Designing a nanobody against a Weissella metal-sulfur cluster biosynthetic enzyme

The target was a metal-sulfur cluster biosynthetic enzyme from Weissella, or possibly one domain of it. The binding site spanned its N-terminal helix, nearby acidic loop residues, a short strand and a helix near the C terminus.

Target sequence: MLLRAEIAARLATVEDPELRCDIVALGLIYNIEVVNQQAIITLTWTMLGCPLTDLLEKRIRRAVLASSAIELVAFRVVWTPRWHKDMMTPYAKMLLGVK

Starting nanobody, 121 residues: QVQLVESGGGLVQAGGSLRLSCAASGFTGPVWRMEWYRQAPGKEREGLALILDPGHGTRYADSVKGRFTISRDNAKNTVYLQMNSLKPEDTAVYYCNVYTVSESGPFEDYWGQGTQVTVSA

Residues are numbered sequentially along each chain, without an antibody numbering scheme. All structures and binding effects here were computed, and only experiments could confirm them. Each mutant was built from and compared with the template, the best design up to that point.

The first mutant combined Leu52Asn in CDR2 with Ser102Asp in CDR3, and the predicted effect was strongly negative. Leu52 had rested against target Ala12, and the backbone of Ser102 had hydrogen-bonded to target Arg4. The mutant had no reliable binding geometry, and either mutation could have been responsible.

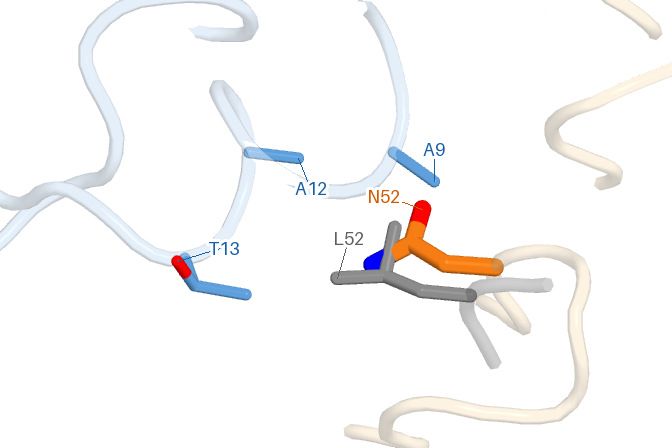
Leu52Asn near target Ala9, Ala12 and Thr13, with the old side chain gray, the new one orange and target residues blue. Here and below, any dashes link polar atoms that lie close in one sampled model; some don't hold up in repeat predictions, and the text doesn't count them.

With Val101Trp in CDR3, the modelled interaction became much weaker. Valine had fitted against Arg4 and Ala5 of the target's first helix. The mutant could not be placed with confidence, perhaps because the bulky indole ring had no room there.

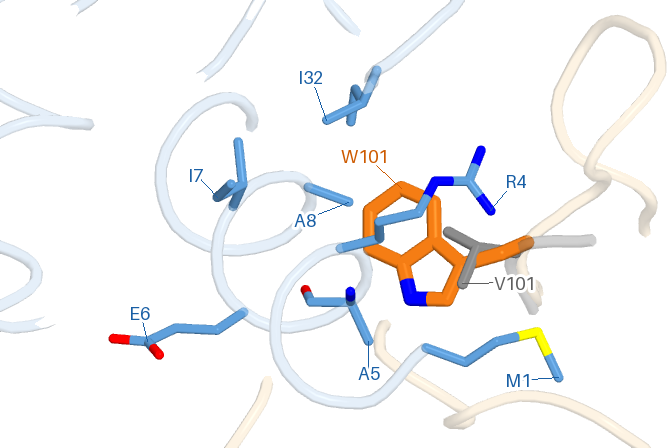
Val101Trp laid onto the template's pose, with target Met1, Arg4, Ala5, Glu6, Ile7, Ala8 and Ile32.

Pro106Leu, also in CDR3, left the modelled interface essentially unchanged. Proline had grazed target Tyr30, and leucine only brushed Tyr30 and Asn31, suggesting a peripheral position. The template was retained.

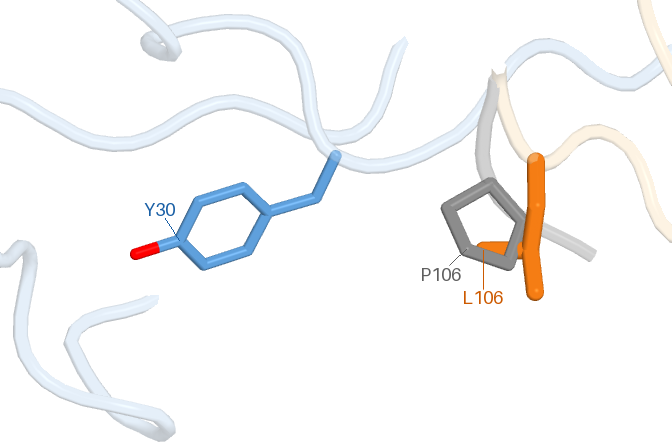
Pro106Leu beside target Tyr30.

Pro30Ser in CDR1 had a positive predicted effect. Proline had lain against target Met1, Leu2 and Ala5. Serine gave up Ala5 but added a hydrogen bond to the Leu2 backbone, which proline, lacking a donor, could not offer. Elsewhere, binder Arg59 gained a salt bridge to target Asp22, while binder Phe107 left target Val24. The new polar contacts may explain the gain, and this mutant became the template.

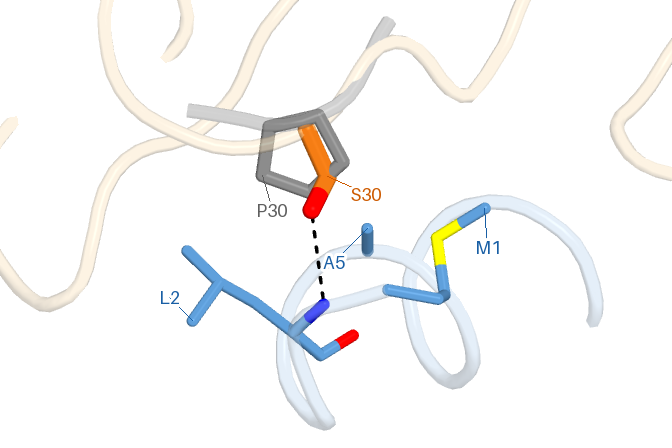
Pro30Ser with target Met1, Leu2 and Ala5.

When Val101Pro was introduced, the modelled interface deteriorated sharply. Valine's packing against the target helix gave way to an uncertain binding geometry. Proline restricts the backbone and may have distorted CDR3. Taken with the tryptophan result, this suggested that both size and shape mattered here.

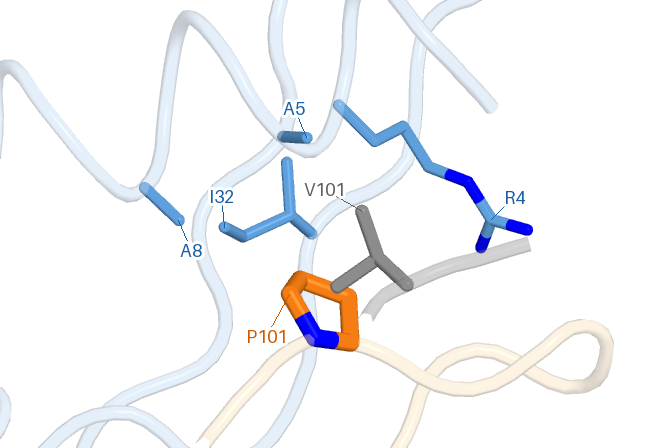
Val101Pro with target Arg4, Ala5, Ala8 and Ile32.

Ser102Gly made no appreciable difference to the modelled interaction. Glycine kept the hydrogen bond to target Arg4, which came from the binder's main chain and needed no serine hydroxyl. Serine stayed in the template.

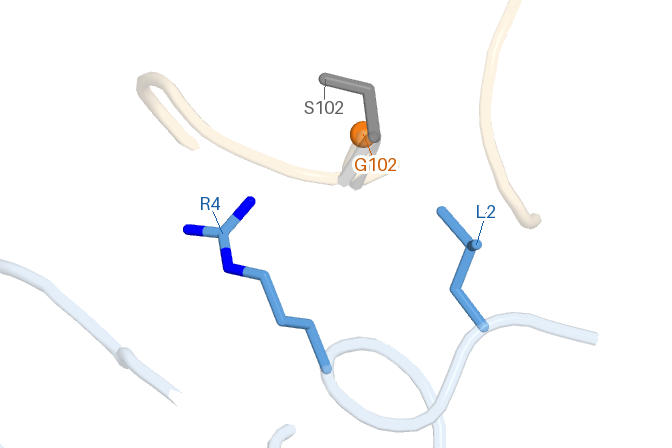
Ser102Gly with target Leu2 and Arg4.

Pairing Leu50Tyr in CDR2 with Tyr99Gly in CDR3 made the modelled interaction weaker. Tyr50 preserved leucine's packing on target Tyr91 and added a hydrogen bond to Asp22, but Gly99 lost tyrosine's contact with target Thr89. Also lost were binder Tyr37's hydrogen bond to the Tyr91 backbone, binder His56's contact with target Thr13, and the Arg59 bridge to Asp22. These losses apparently outweighed the new bond, although the two mutations' shares could not be separated.

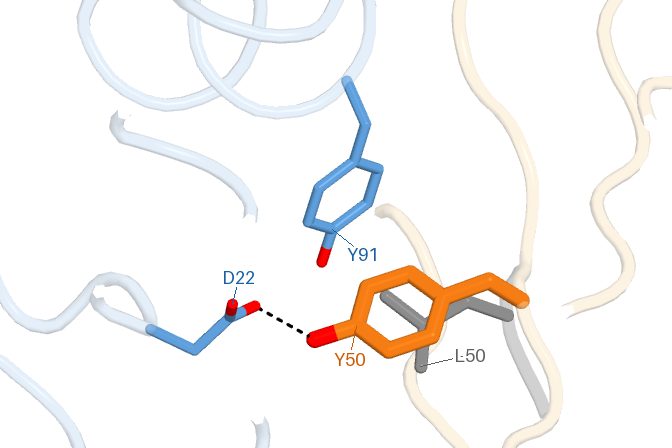
Leu50Tyr with target Asp22 and Tyr91.

For Leu52Met together with Phe107Val in CDR3, the predicted effect was large and negative. In the template, Leu52 covered target Ala12, while Phe107 lay against target Ala8, Ile29 and Ile32. With both hydrophobic contacts altered at once, no dependable arrangement of the complex emerged.

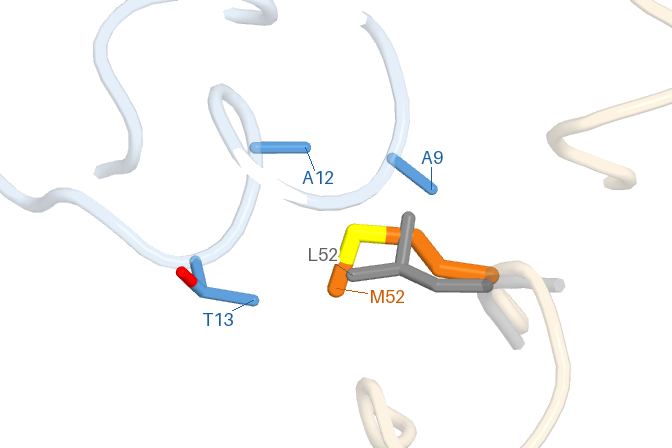
Leu52Met with target Ala9, Ala12 and Thr13.

The modelled interface deteriorated with Gly105Leu in CDR3. The backbone hydrogen bond to target Arg4 survived, but binder Ser30 lost its contact with target Met1, and Arg59 its bridge to Asp22. Leucine added no packing and permits fewer backbone conformations than glycine, so it may have shifted the loop and the binder with it.

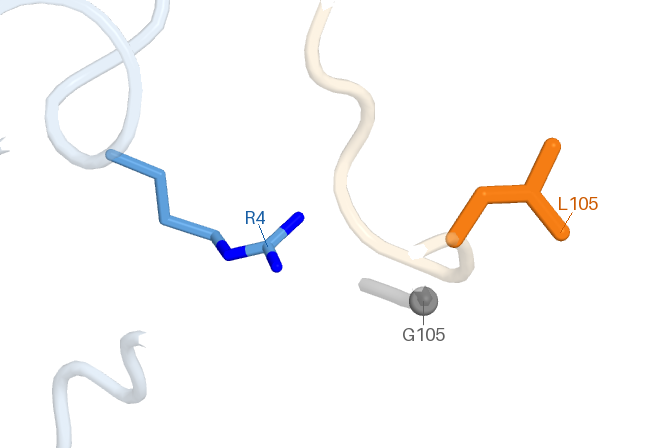
Gly105Leu beside target Arg4.

Gly29Ile in CDR1, combined with Leu50Lys, made the modelled interaction far weaker. Gly29 had only skimmed target Leu2, whereas Leu50 had packed against target Tyr91. The mutant had no trustworthy placement. A charge in a hydrophobic contact could have been costly, but so could a branched residue in place of a flexible glycine.

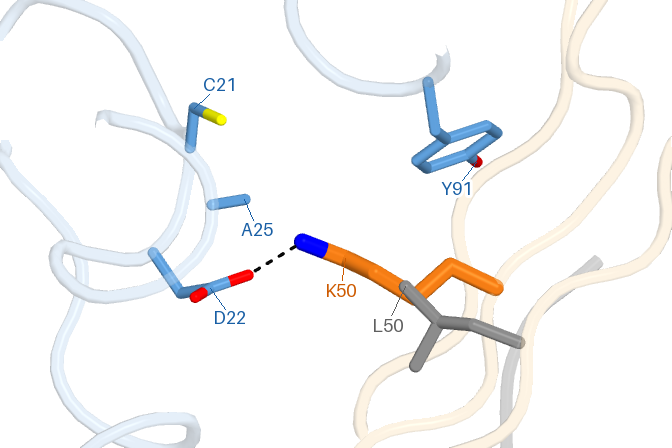
Leu50Lys with target Cys21, Asp22, Ala25 and Tyr91.

On its own, Leu52Met had a negative predicted effect. Methionine still reached target Ala12, but the Arg59 bridge to Asp22 and the Phe107 contact with Ile29 disappeared. Hydrophobicity alone was apparently insufficient, and leucine's compact, branched shape may have seated the binder better.

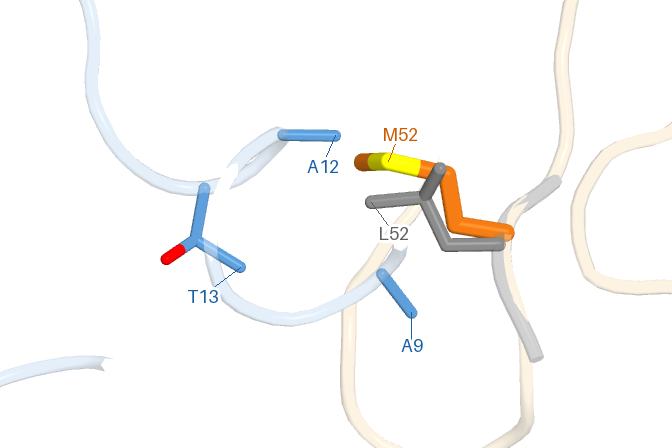
Leu52Met near target Ala9, Ala12 and Thr13.

Phe107Val alone weakened the modelled interaction. Valine made no lasting contact with the target, probably being too short to reach Ala8, Ile29 and Ile32 as phenylalanine had. Each half of the earlier Leu52Met and Phe107Val pair was thus unfavorable, though less so than the combination.

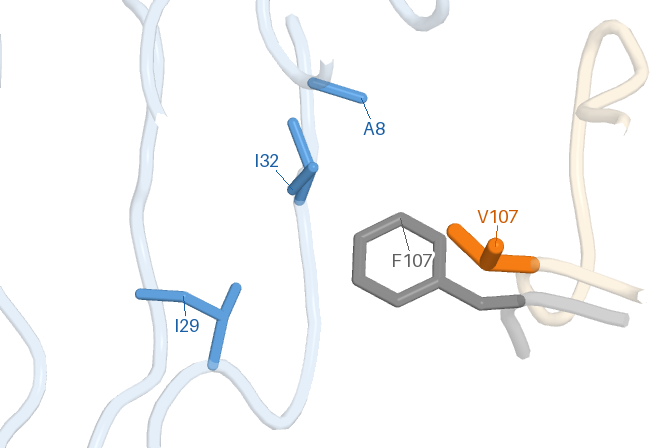
Phe107Val with target Ala8, Ile29 and Ile32.

With Glu46Tyr in the framework and Pro106Arg in CDR3, the modelled interface improved. Neither original residue had a persistent target contact in this template. Tyr46 now packed against target Met94, whose nonpolar side chain suits an aromatic ring, while Arg106 merely grazed Tyr30 and Asn31. Binder Trp32 gained target Ala12, the Glu103 backbone bonded to target Arg4, and Gly105 formed a main-chain hydrogen bond with target Ile32. Ser30, however, lost its hold on Met1 and Leu2. Neither mutation could be credited alone, and both entered the template.

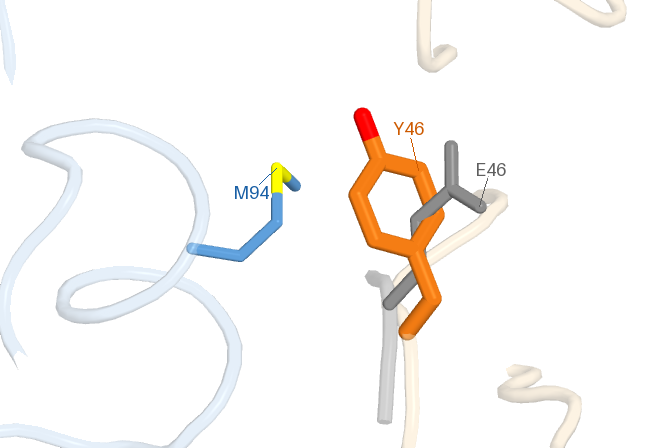
Glu46Tyr beside target Met94.

The predicted effect of Leu52Asn with Arg106Leu was markedly negative. Asn52 only brushed target Ala9 and Ala12, and Trp32 lost Ala12 too. Leu106 made a backbone hydrogen bond to target Asn31, Ser30 bonded to the Met1 backbone and Val101 regained Ala5, but these did not compensate. Since leucine at 106 had been harmless earlier, a polar amide facing the nonpolar alanines was the likelier cause, though it was not tested alone.

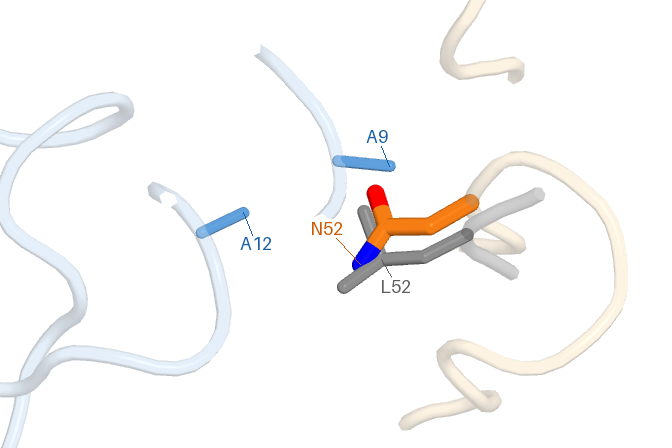
Leu52Asn with target Ala9 and Ala12.

After Ser104Gly in CDR3, the modelled interaction was about as strong as before. Both residues hydrogen-bonded to target Asn31 through their backbone, so the side chain seemed dispensable, as at position 102. The template kept serine.

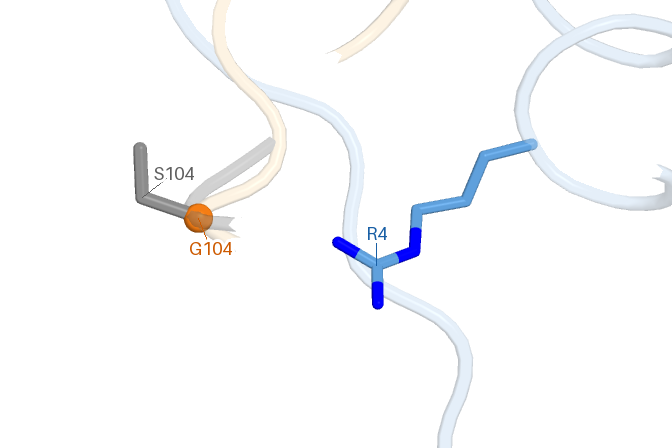
Ser104Gly near target Arg4.

Phe107Ile made the modelled interaction stronger. In this template, phenylalanine touched target Ala8, Val24, Ile29 and Ile32. Isoleucine kept only Ile29 and Ile32, and binder Trp32 lost Ala12, so the contacts alone did not explain the gain. Isoleucine, one carbon larger than valine, may have been long enough to reach the target while fitting more easily than a rigid ring. The mutation was kept.

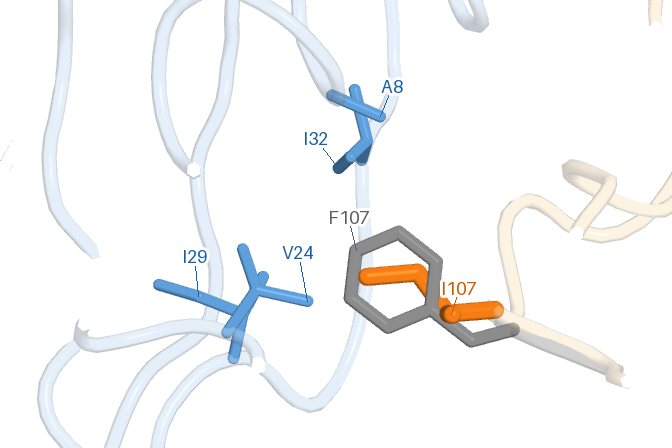
Phe107Ile with target Ala8, Val24, Ile29 and Ile32.

This mutant was the best design overall. It carried Pro30Ser, Glu46Tyr, Pro106Arg and Phe107Ile, had a confidently modelled interface, and was predicted to bind far better than the starting nanobody.

Final sequence: QVQLVESGGGLVQAGGSLRLSCAASGFTGSVWRMEWYRQAPGKERYGLALILDPGHGTRYADSVKGRFTISRDNAKNTVYLQMNSLKPEDTAVYYCNVYTVSESGRIEDYWGQGTQVTVSA

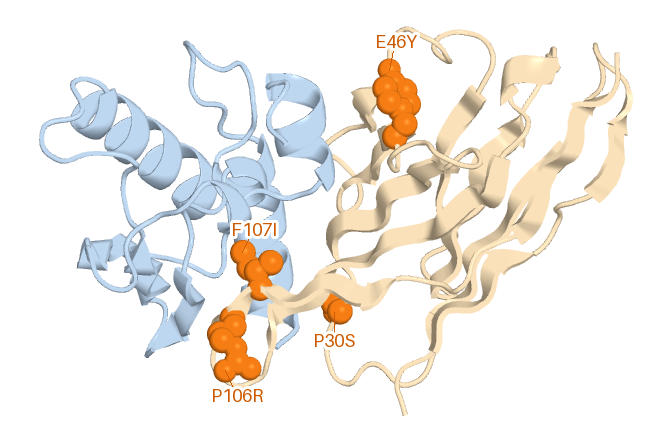
The final complex, with the target pale blue, the binder pale orange and side chains that differ from the start as orange spheres.

For this target, the predictions favor well-fitted hydrophobic side chains along the first helix and the adjacent strand: binder Leu52 on target Ala12, Val101 against Arg4, and Ile107 on Ile29 and Ile32. They also favor a CDR3 backbone, from 102 to 105, able to hydrogen-bond with target Arg4, Asn31 and Ile32. Glycine was preferred to leucine at 105, while 102, 104 and 106 tolerated change. Serine was preferred to proline at 30, although its contacts did not last.

In the final model, binder Tyr37, Tyr46, Leu50, Tyr99 and Trp111 covered the patch of target Thr89, Pro90, Tyr91 and Met94. Binder Trp32 and His56 lay along the first helix, and Arg33 and Arg59 paired with target Asp22 and Glu15, respectively. These contacts suggest aromatic or aliphatic groups for the packing surfaces and positive charge for the acidic loops, though none was tested in isolation. The predictions argue against tryptophan or proline at 101, methionine and probably asparagine at 52, and a side chain as short as valine at 107.